Reshaping a nanobody against an LprI-like domain

The target is a Sphingomonas protein annotated as containing a lysozyme inhibitor LprI-like N-terminal domain, and the sequence used may be just one domain of it. The site lies on its helices and mixes charged and nonpolar side chains.

Target sequence: MDYRQCLCKVEKRADAEMVSQWRLTLAGLRKEDAENRREKANKPILVAGLLDSQRAWLKYRDAECNMVSSQAAGGTGYGELGAECSITLTRHRTEILRRRVDGLVRYLR

Starting nanobody: QVQLVETGGGLVQPGGSLRLSCTASGFDFDLFRMTWYRQAPGKQRELVAVISSSGSSANYTDSVRGRFTISRDNTKNMVYLQMNSLKPEDTAVYYCNVFYLDSWGQGTQVTVSS

Computed backbone of the complex, before any changes:
């Protein structure tokens, strides 16, 4: 297996892990939104903010990793540094998404 | 559940063009990278093209670069593959998929023959 094939598999796995965490995070914030509705709290809808954040982050990842690829590989396509950029940013995003629901545990006493 | 339906395949002469379409449903389409793969008889399925979730960037396998164009319309949940300058070696069943998934629909047959 050459390095590019290995990077492709790692990049696919990073995306899959992010999507798995995304589903957990979305479910957690849907539950919090429902609790806020029951308590008639005057708070913003958390799921709407989460979606806005994810869409903005996806655009950021694309732009940043395209820039990395262009500087390193002469700008003709997705290079190895572009794939490494995507893996790194995606793993970091997965951690951010996870932390959004880790805070819900602190509400329990 | 994710549903992906490929259309637009057919028989075409070398040098001709086809446009493949993929209709997606069952998920938040604009949050996922999309792909086209192809599988020729007796060969393993191979990645042809990848497009970012927004559609702002794309990448291609070397054998199709400059001839094929992947695109998407996030308002219609559609992915496209414009195939120009077709060659007999492009003959395959073409599949669209979400970048991280390994489950496949029926695909659409492209046959390039004189």
């Amino acid at each position: 297996m050459d390095y590019r094939q290995c990077l492709c598999k790692v990049e696919k796995r990073a995306d899959a892990e992010m999507v798995s965490q995304w589903r957990l995070t979305l479910a957690g914030l849907r539950k919090e939104d429902a609790e806020n509705r029951r308590e008639k709290a005057n708070k913003p809808i958390l799921v709407a903010g989460l979606l806005d954040s994810q869409r903005a982050w996806l655009k950021y990842r694309d732009a940043e990793c395209n820039m990395v690829s262009s500087q390193a590989a002469g700008g003709t396509g997705y290079g190895e540094l572009g794939a490494e950029c995507s893996i790194t940013l995606t793993r970091h995003r997965t951690e951010i998404l996870r932390r959004r629901v880790d805070g819900l545990v602190r509400y329990l006493r | 559940q994710v549903q992906l339906v490929e259309t637009g395949g057919g028989l075409v002469q070398p040098g001709g063009s086809l446009r493949l379409s993929c209709t997606a449903s069952g998920f938040d389409f604009d949050l996922f990278r999309m792909t086209w793969y192809r599988q020729a008889p007796g060969k393993q399925r191979e990645l042809v093209a990848v497009i970012s979730s927004s559609g702002s960037s794309a990448n291609y396998t070397d054998s199709v670069r400059g001839r094929f164009t992947i695109s998407r319309d996030n308002t219609k949940n559609m992915v496209y593959l414009q195939m120009n300058s077709l060659k007999p070696e492009d003959t395959a069943v073409y599949y669209c998929n979400v970048f991280y998934l390994d489950s496949w629909g029926q695909g659409t047959q492209v046959t390039v023959s004189s």

Residues are numbered sequentially along each chain, without an antibody numbering scheme. The site includes the target's acidic Glu11, Asp15 and Asp62, its basic Lys12, Arg23, Arg55, Lys59 and Arg61, and its nonpolar Ala16, Val19, Trp22 and Leu58. Every structure here is a computed model, and every outcome a prediction rather than a measurement. Mutations are all in the nanobody, and each variant is built on and compared with the best design so far.

1. Problem: Leu31 in CDR1 rests against the target's Trp22 and Leu58. What does p.Leu31Gly do? Solution: The mutation is predicted to be severely damaging, and the starting design stays. The variant has no reliable binding pose. Glycine removes the nonpolar side chain and loosens the backbone, so the likely cost is the hydrophobic contact that seats this loop.

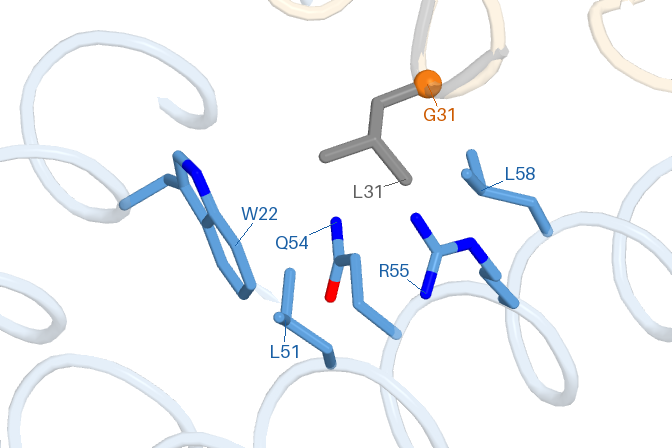
Mutation p.Leu31Gly overlaid on the earlier pose near the target's Trp22, Arg55 and Leu58, with the old side chain gray, the new residue orange and target residues blue. In every panel, a dashed line is a polar contact in that particular model; the text counts only contacts that most of the models share.

2. Problem: Ser56 in CDR2 only grazes the target's Asp62. How does p.Ser56Thr fare? Solution: It is predicted to be tolerated, with no real change, and is not kept. Threonine makes no lasting contact with the target, so its extra methyl group probably has nothing to press against.

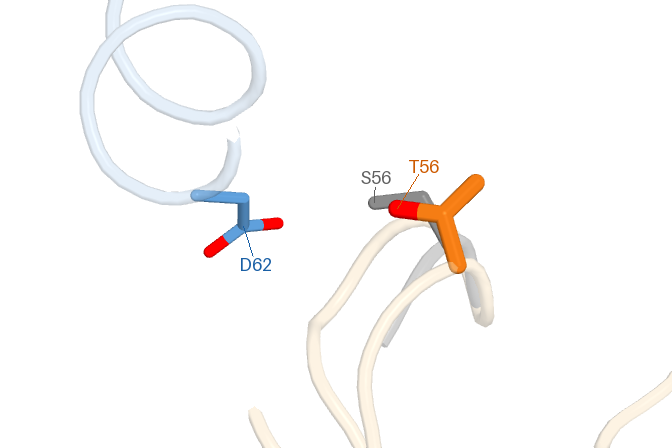
Mutation p.Ser56Thr beside the target's Asp62.

3. Problem: What if the same Ser56, at the fringe of Asp62, undergoes p.Ser56Pro? Solution: Proline is also predicted to be tolerated, leaving the starting design in place. It finds no stable partner on the target. Since it removes the hydroxyl and restricts the backbone, neither that hydroxyl nor much flexibility seems necessary here.

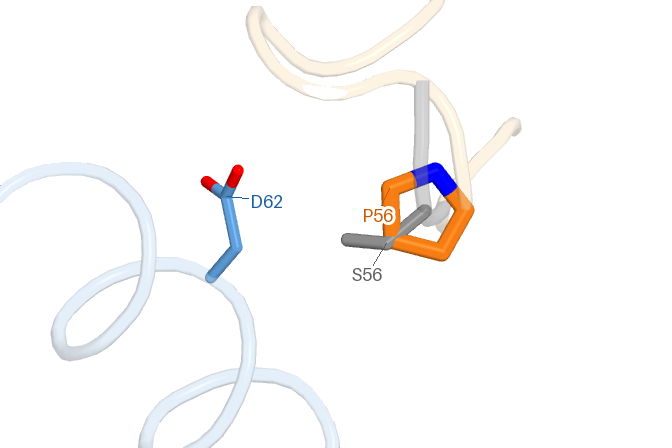
Mutation p.Ser56Pro with the target's Asp62.

4. Problem: Phe99 in CDR3 lies against the target's Glu11, Lys12 and Asp15. What follows from p.Phe99Tyr? Solution: The added hydroxyl is predicted to be damaging, and Phe99 stays. The model no longer places the nanobody with confidence. Charged residues have nonpolar stems that can cradle a ring, and the hydroxyl may lack room or a hydrogen-bond partner in that cradle.

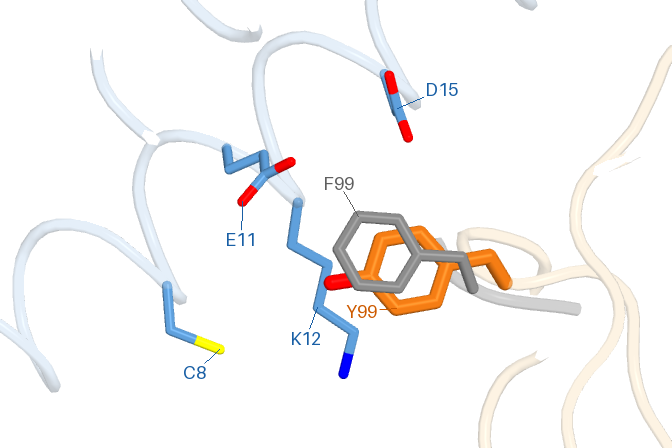
Mutation p.Phe99Tyr among the target's Cys8, Glu11, Lys12 and Asp15.

5. Problem: Tyr100 in CDR3 covers the target's Ala16 and Val19 and hydrogen-bonds to its Arg23. What is the effect of p.Tyr100His? Solution: The mutation is predicted to be advantageous, and this variant becomes the best design so far. Histidine keeps the packing on Ala16 and Val19 but gives up the bond to Arg23. A smaller ring may sit more comfortably on this helix, though the contacts alone do not explain the gain.

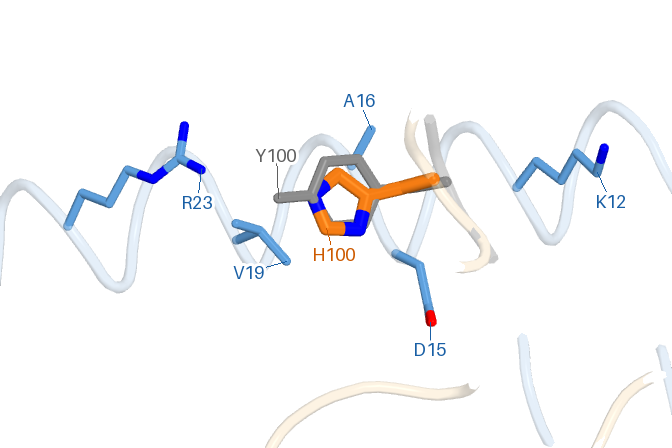
Mutation p.Tyr100His near the target's Asp15, Ala16, Val19 and Arg23.

6. Problem: Phe32 in CDR1 leans on the target's Val19. How does p.Phe32Gln compare? Solution: Glutamine is predicted to be advantageous and is carried forward alongside His100. It only brushes Val19, while the nanobody's Asp28 gains a hydrogen bond to the target's Trp22. Removing the bulky ring may let CDR1 settle differently, so the benefit could be indirect.

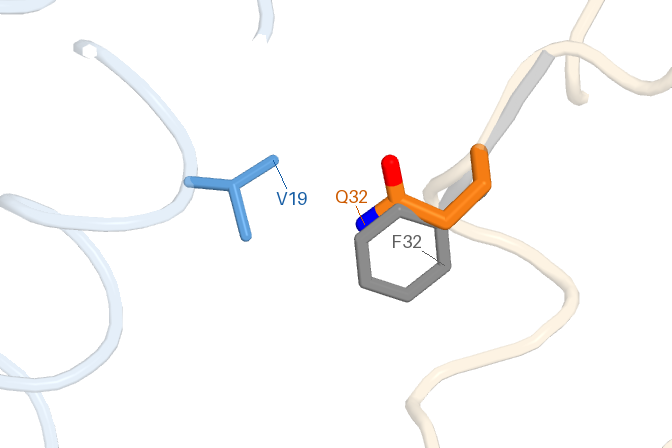
Mutation p.Phe32Gln next to the target's Val19.

7. Problem: Gln32 lightly touches the target's Val19, and His100 now lies against its Asp15, Ala16 and Val19. What happens with p.Gln32Phe and p.His100Gly together? Solution: The pair is predicted to be severely damaging, so Gln32 and His100 remain. No dependable pose emerges. This variant differs from variant 5, which docks with Phe32, only at position 100. That points to glycine as the main cause, probably because it leaves no ring to cover the helix.

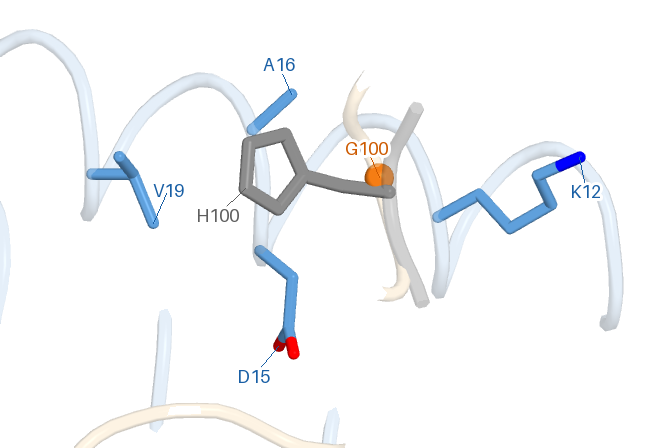
Mutation p.His100Gly near the target's Lys12, Asp15, Ala16 and Val19.

8. Problem: Ser56 still skims the target's Asp62. What comes of p.Ser56Gly? Solution: Losing the side chain is predicted to be tolerated, with essentially no change, and serine is retained. Glycine has no persistent target contact. With threonine, proline and glycine all neutral, this position appears to contribute little.

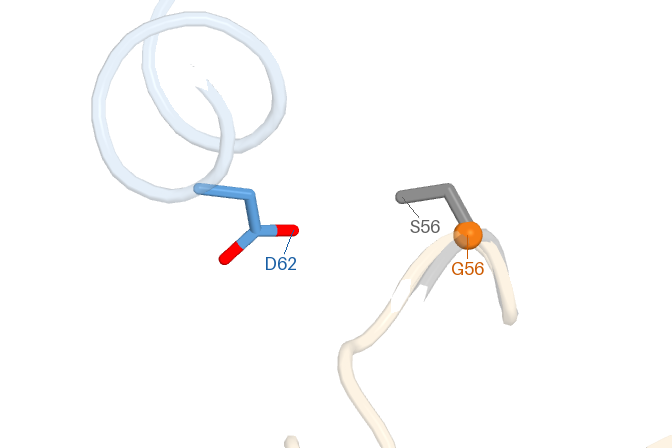
Mutation p.Ser56Gly alongside the target's Asp62.

9. Problem: Arg33 in CDR1 packs against the target's Glu11, forms salt bridges with Glu11 and Asp15, and hydrogen-bonds to Ser86, although the target's like-charged Arg61 is close. What does p.Arg33Leu do? Solution: The swap is predicted to be severely damaging and is dropped. The complex has no trustworthy pose. Leucine can form neither salt bridges nor side-chain hydrogen bonds, and losing these apparently outweighs any relief from repulsion by Arg61.

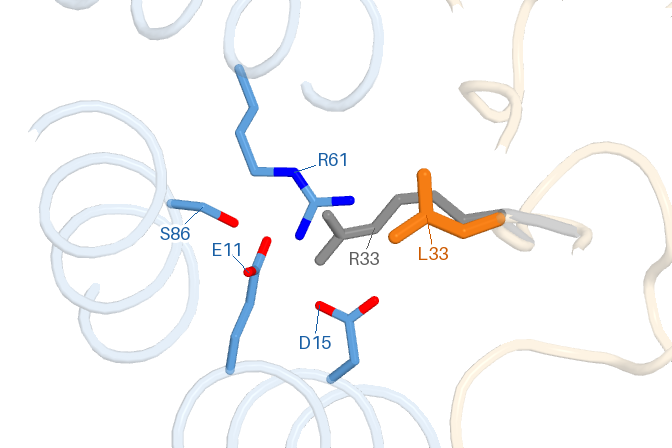
Mutation p.Arg33Leu overlaid on the earlier pose, with the target's Glu11, Asp15, Arg61 and Ser86.

10. Problem: Leu31 continues to meet the target's Trp22 and Leu58. How does p.Leu31Ala fare? Solution: Alanine is predicted to be severely damaging, so leucine stays. The docking is left uncertain. Alanine lacks glycine's unusual flexibility, which suggests that missing nonpolar bulk is the problem in both variants: a methyl group is too short to fill this patch.

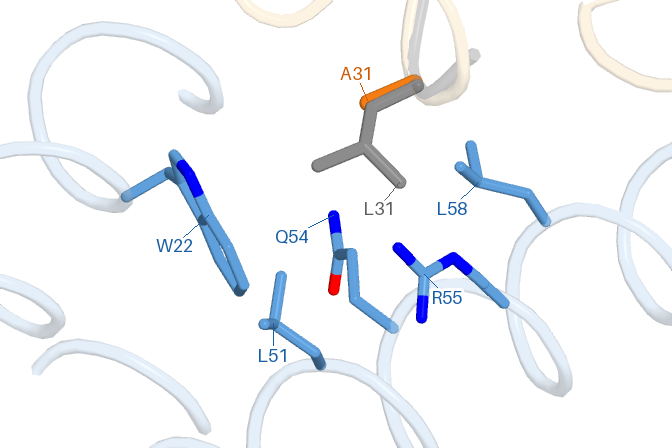
Mutation p.Leu31Ala overlaid on the earlier pose near the target's Trp22, Arg55 and Leu58.

11. Problem: Ser54 in CDR2 makes only glancing contact with the target's Lys59 and Asp62. What results from p.Ser54Arg? Solution: The mutation is predicted to be damaging and is set aside. Arginine packs against Lys59, and the nanobody's Ser56 and Ser57 gain hydrogen bonds to the target's Asp62 and Asn66, respectively. These additions bring no net benefit, perhaps because a long, positive side chain fits poorly beside Lys59.

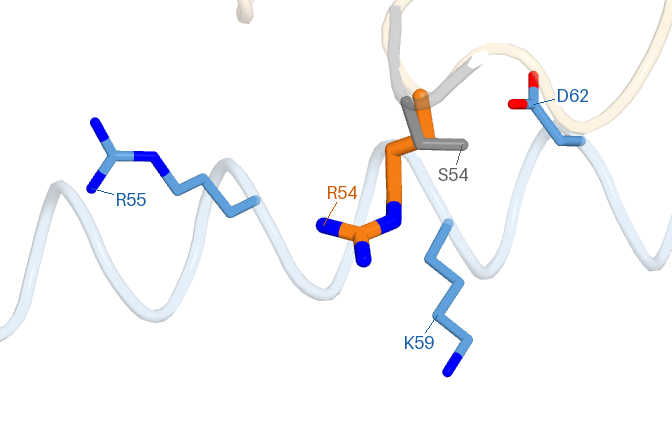
Mutation p.Ser54Arg near the target's Arg55, Lys59 and Asp62.

12. Problem: Arg33 bridges the target's Glu11 and Asp15 and bonds to its Ser86. What is the outcome of p.Arg33His? Solution: Severely damaging is the prediction, and Arg33 is kept. The model cannot settle on a pose. Histidine is polar, but shorter and mostly uncharged at neutral pH. Taken with leucine, it suggests that this acidic patch needs both reach and positive charge.

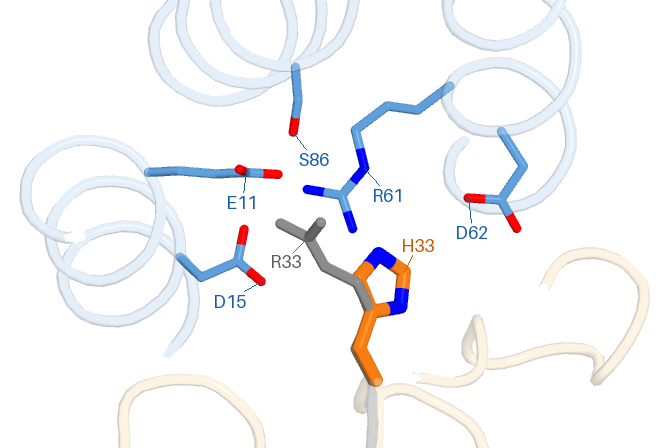
Mutation p.Arg33His overlaid on the earlier pose, with the target's Glu11, Asp15, Arg61 and Ser86.

13. Problem: Ser54 sits at the edge of the target's Lys59 and Asp62. What does p.Ser54Tyr do? Solution: Tyrosine is predicted to be damaging, and serine remains. The ring spreads over the target's Arg55, Leu58 and Lys59, and the nanobody's Ser56 and Ser57 again bond to Asp62 and Asn66. Because uncharged tyrosine loses as arginine does, charge cannot be the whole reason. Bulk may shift CDR2 unfavorably, but the new contacts do not show the cost.

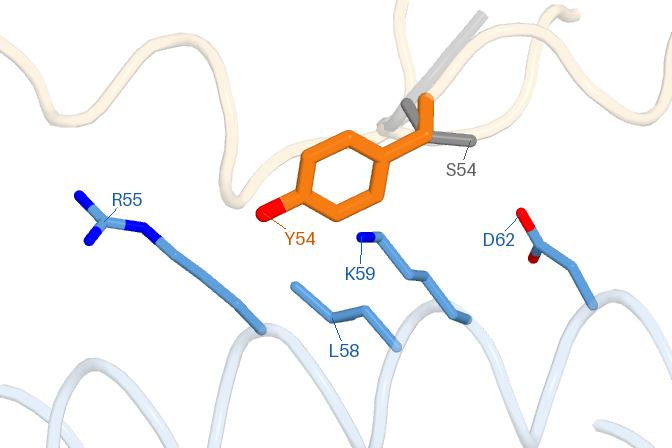
Mutation p.Ser54Tyr with the target's Arg55, Leu58, Lys59 and Asp62.

14. Problem: The ring of Phe99 nestles among the target's Glu11, Lys12 and Asp15. How does p.Phe99Lys compare? Solution: It is predicted to be severely damaging and is discarded. No convincing pose remains. Lysine could in principle pair with the acids, but it lacks a flat surface and brings positive charge near Lys12. Together with tyrosine, it implies that the spot prefers a plain nonpolar ring.

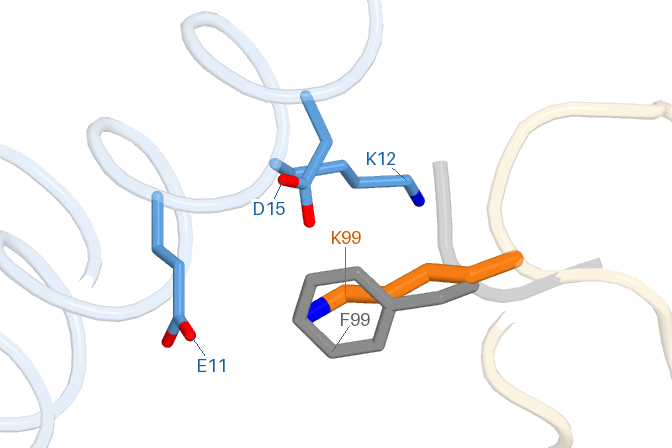
Mutation p.Phe99Lys among the target's Glu11, Lys12 and Asp15.

15. Problem: In CDR2, Ser52 hydrogen-bonds to the target's Asp62, while Ser57 just reaches Asp62 and Asn66. What follows from p.Ser52Trp with p.Ser57Thr? Solution: The combination is predicted to be severely damaging, and both serines stay. The nanobody has no well-defined placement. Tryptophan could crowd Asp62 and break the serine's bond, but neither mutation is tested alone, so the blame cannot be assigned.

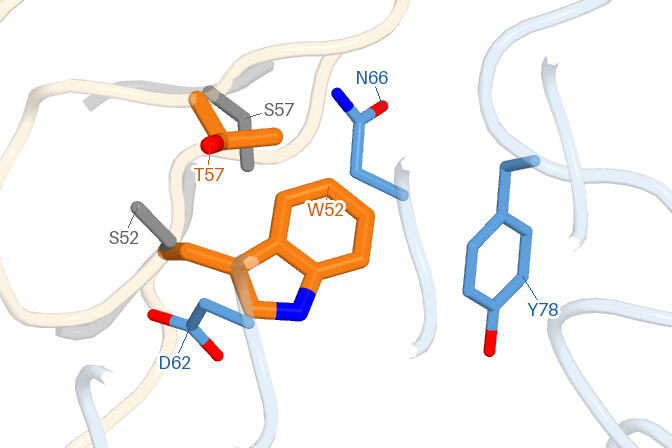
Mutations p.Ser52Trp and p.Ser57Thr near the target's Asp62, Asn66 and Tyr78.

16. Problem: Asp28 in CDR1 hydrogen-bonds to the target's Trp22, and Ser53 in CDR2 grazes its Leu58 and Asp62. What do p.Asp28Glu and p.Ser53Pro do together? Solution: The pair is predicted to be advantageous, and both are kept. Glu28 trades the Trp22 bond for a salt bridge with Arg23, and Pro53 packs against Leu58. Glutamate's extra reach and proline's rigid, nonpolar ring are each plausible reasons, but their shares cannot be separated.

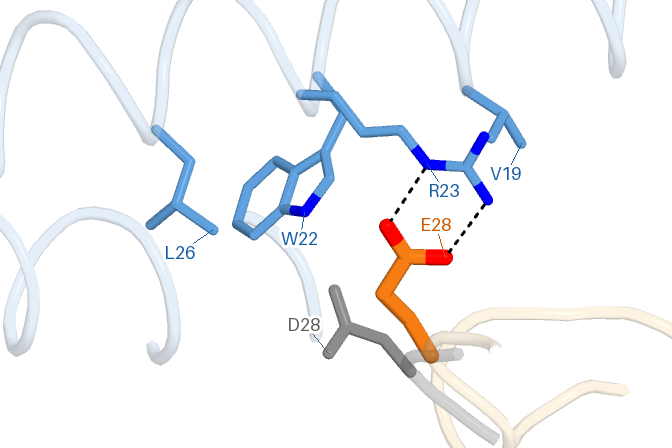
Mutation p.Asp28Glu near the target's Val19, Trp22, Arg23 and Leu26.

Variant 16 is the best design overall, carrying p.Asp28Glu, p.Phe32Gln, p.Ser53Pro and p.Tyr100His. It is predicted to be far better than the starting design, and its interface is modeled with confidence.

Final nanobody: QVQLVETGGGLVQPGGSLRLSCTASGFEFDLQRMTWYRQAPGKQRELVAVISPSGSSANYTDSVRGRFTISRDNTKNMVYLQMNSLKPEDTAVYYCNVFHLDSWGQGTQVTVSS

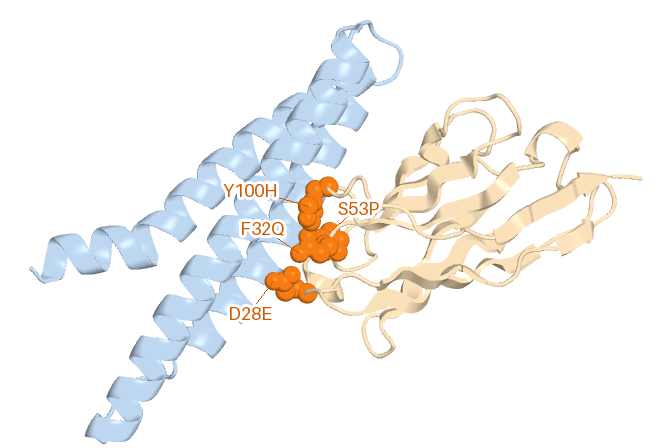
The whole final complex, with the target pale blue, the nanobody pale orange and the side chains that differ from the start as orange spheres.

For this target, the predictions favor a nanobody anchored by a sizable nonpolar Leu31 on the target's Trp22 and Leu58, a long, positive Arg33 reaching Glu11, Asp15 and Ser86, and an unsubstituted Phe99 ring against Glu11, Lys12 and Asp15. A compact ring at nanobody position 100 suits the target's Asp15, Ala16 and Val19, and glutamine is preferred to phenylalanine at 32.

Around this core, the models favor Glu28 facing the target's Arg23 and Pro53 against its Leu58, supported only as a pair. The nanobody's Asp30 forms a salt bridge with Arg55 and its framework Tyr37 hydrogen-bonds to Lys12, though neither is varied. Position 56 accepts each small replacement tried. The predictions argue against shrinking 31, stripping the side chain from 100, removing the charge and reach of 33, adding polarity at 99, enlarging 54 even when that adds contacts, and combining tryptophan at 52 with threonine at 57.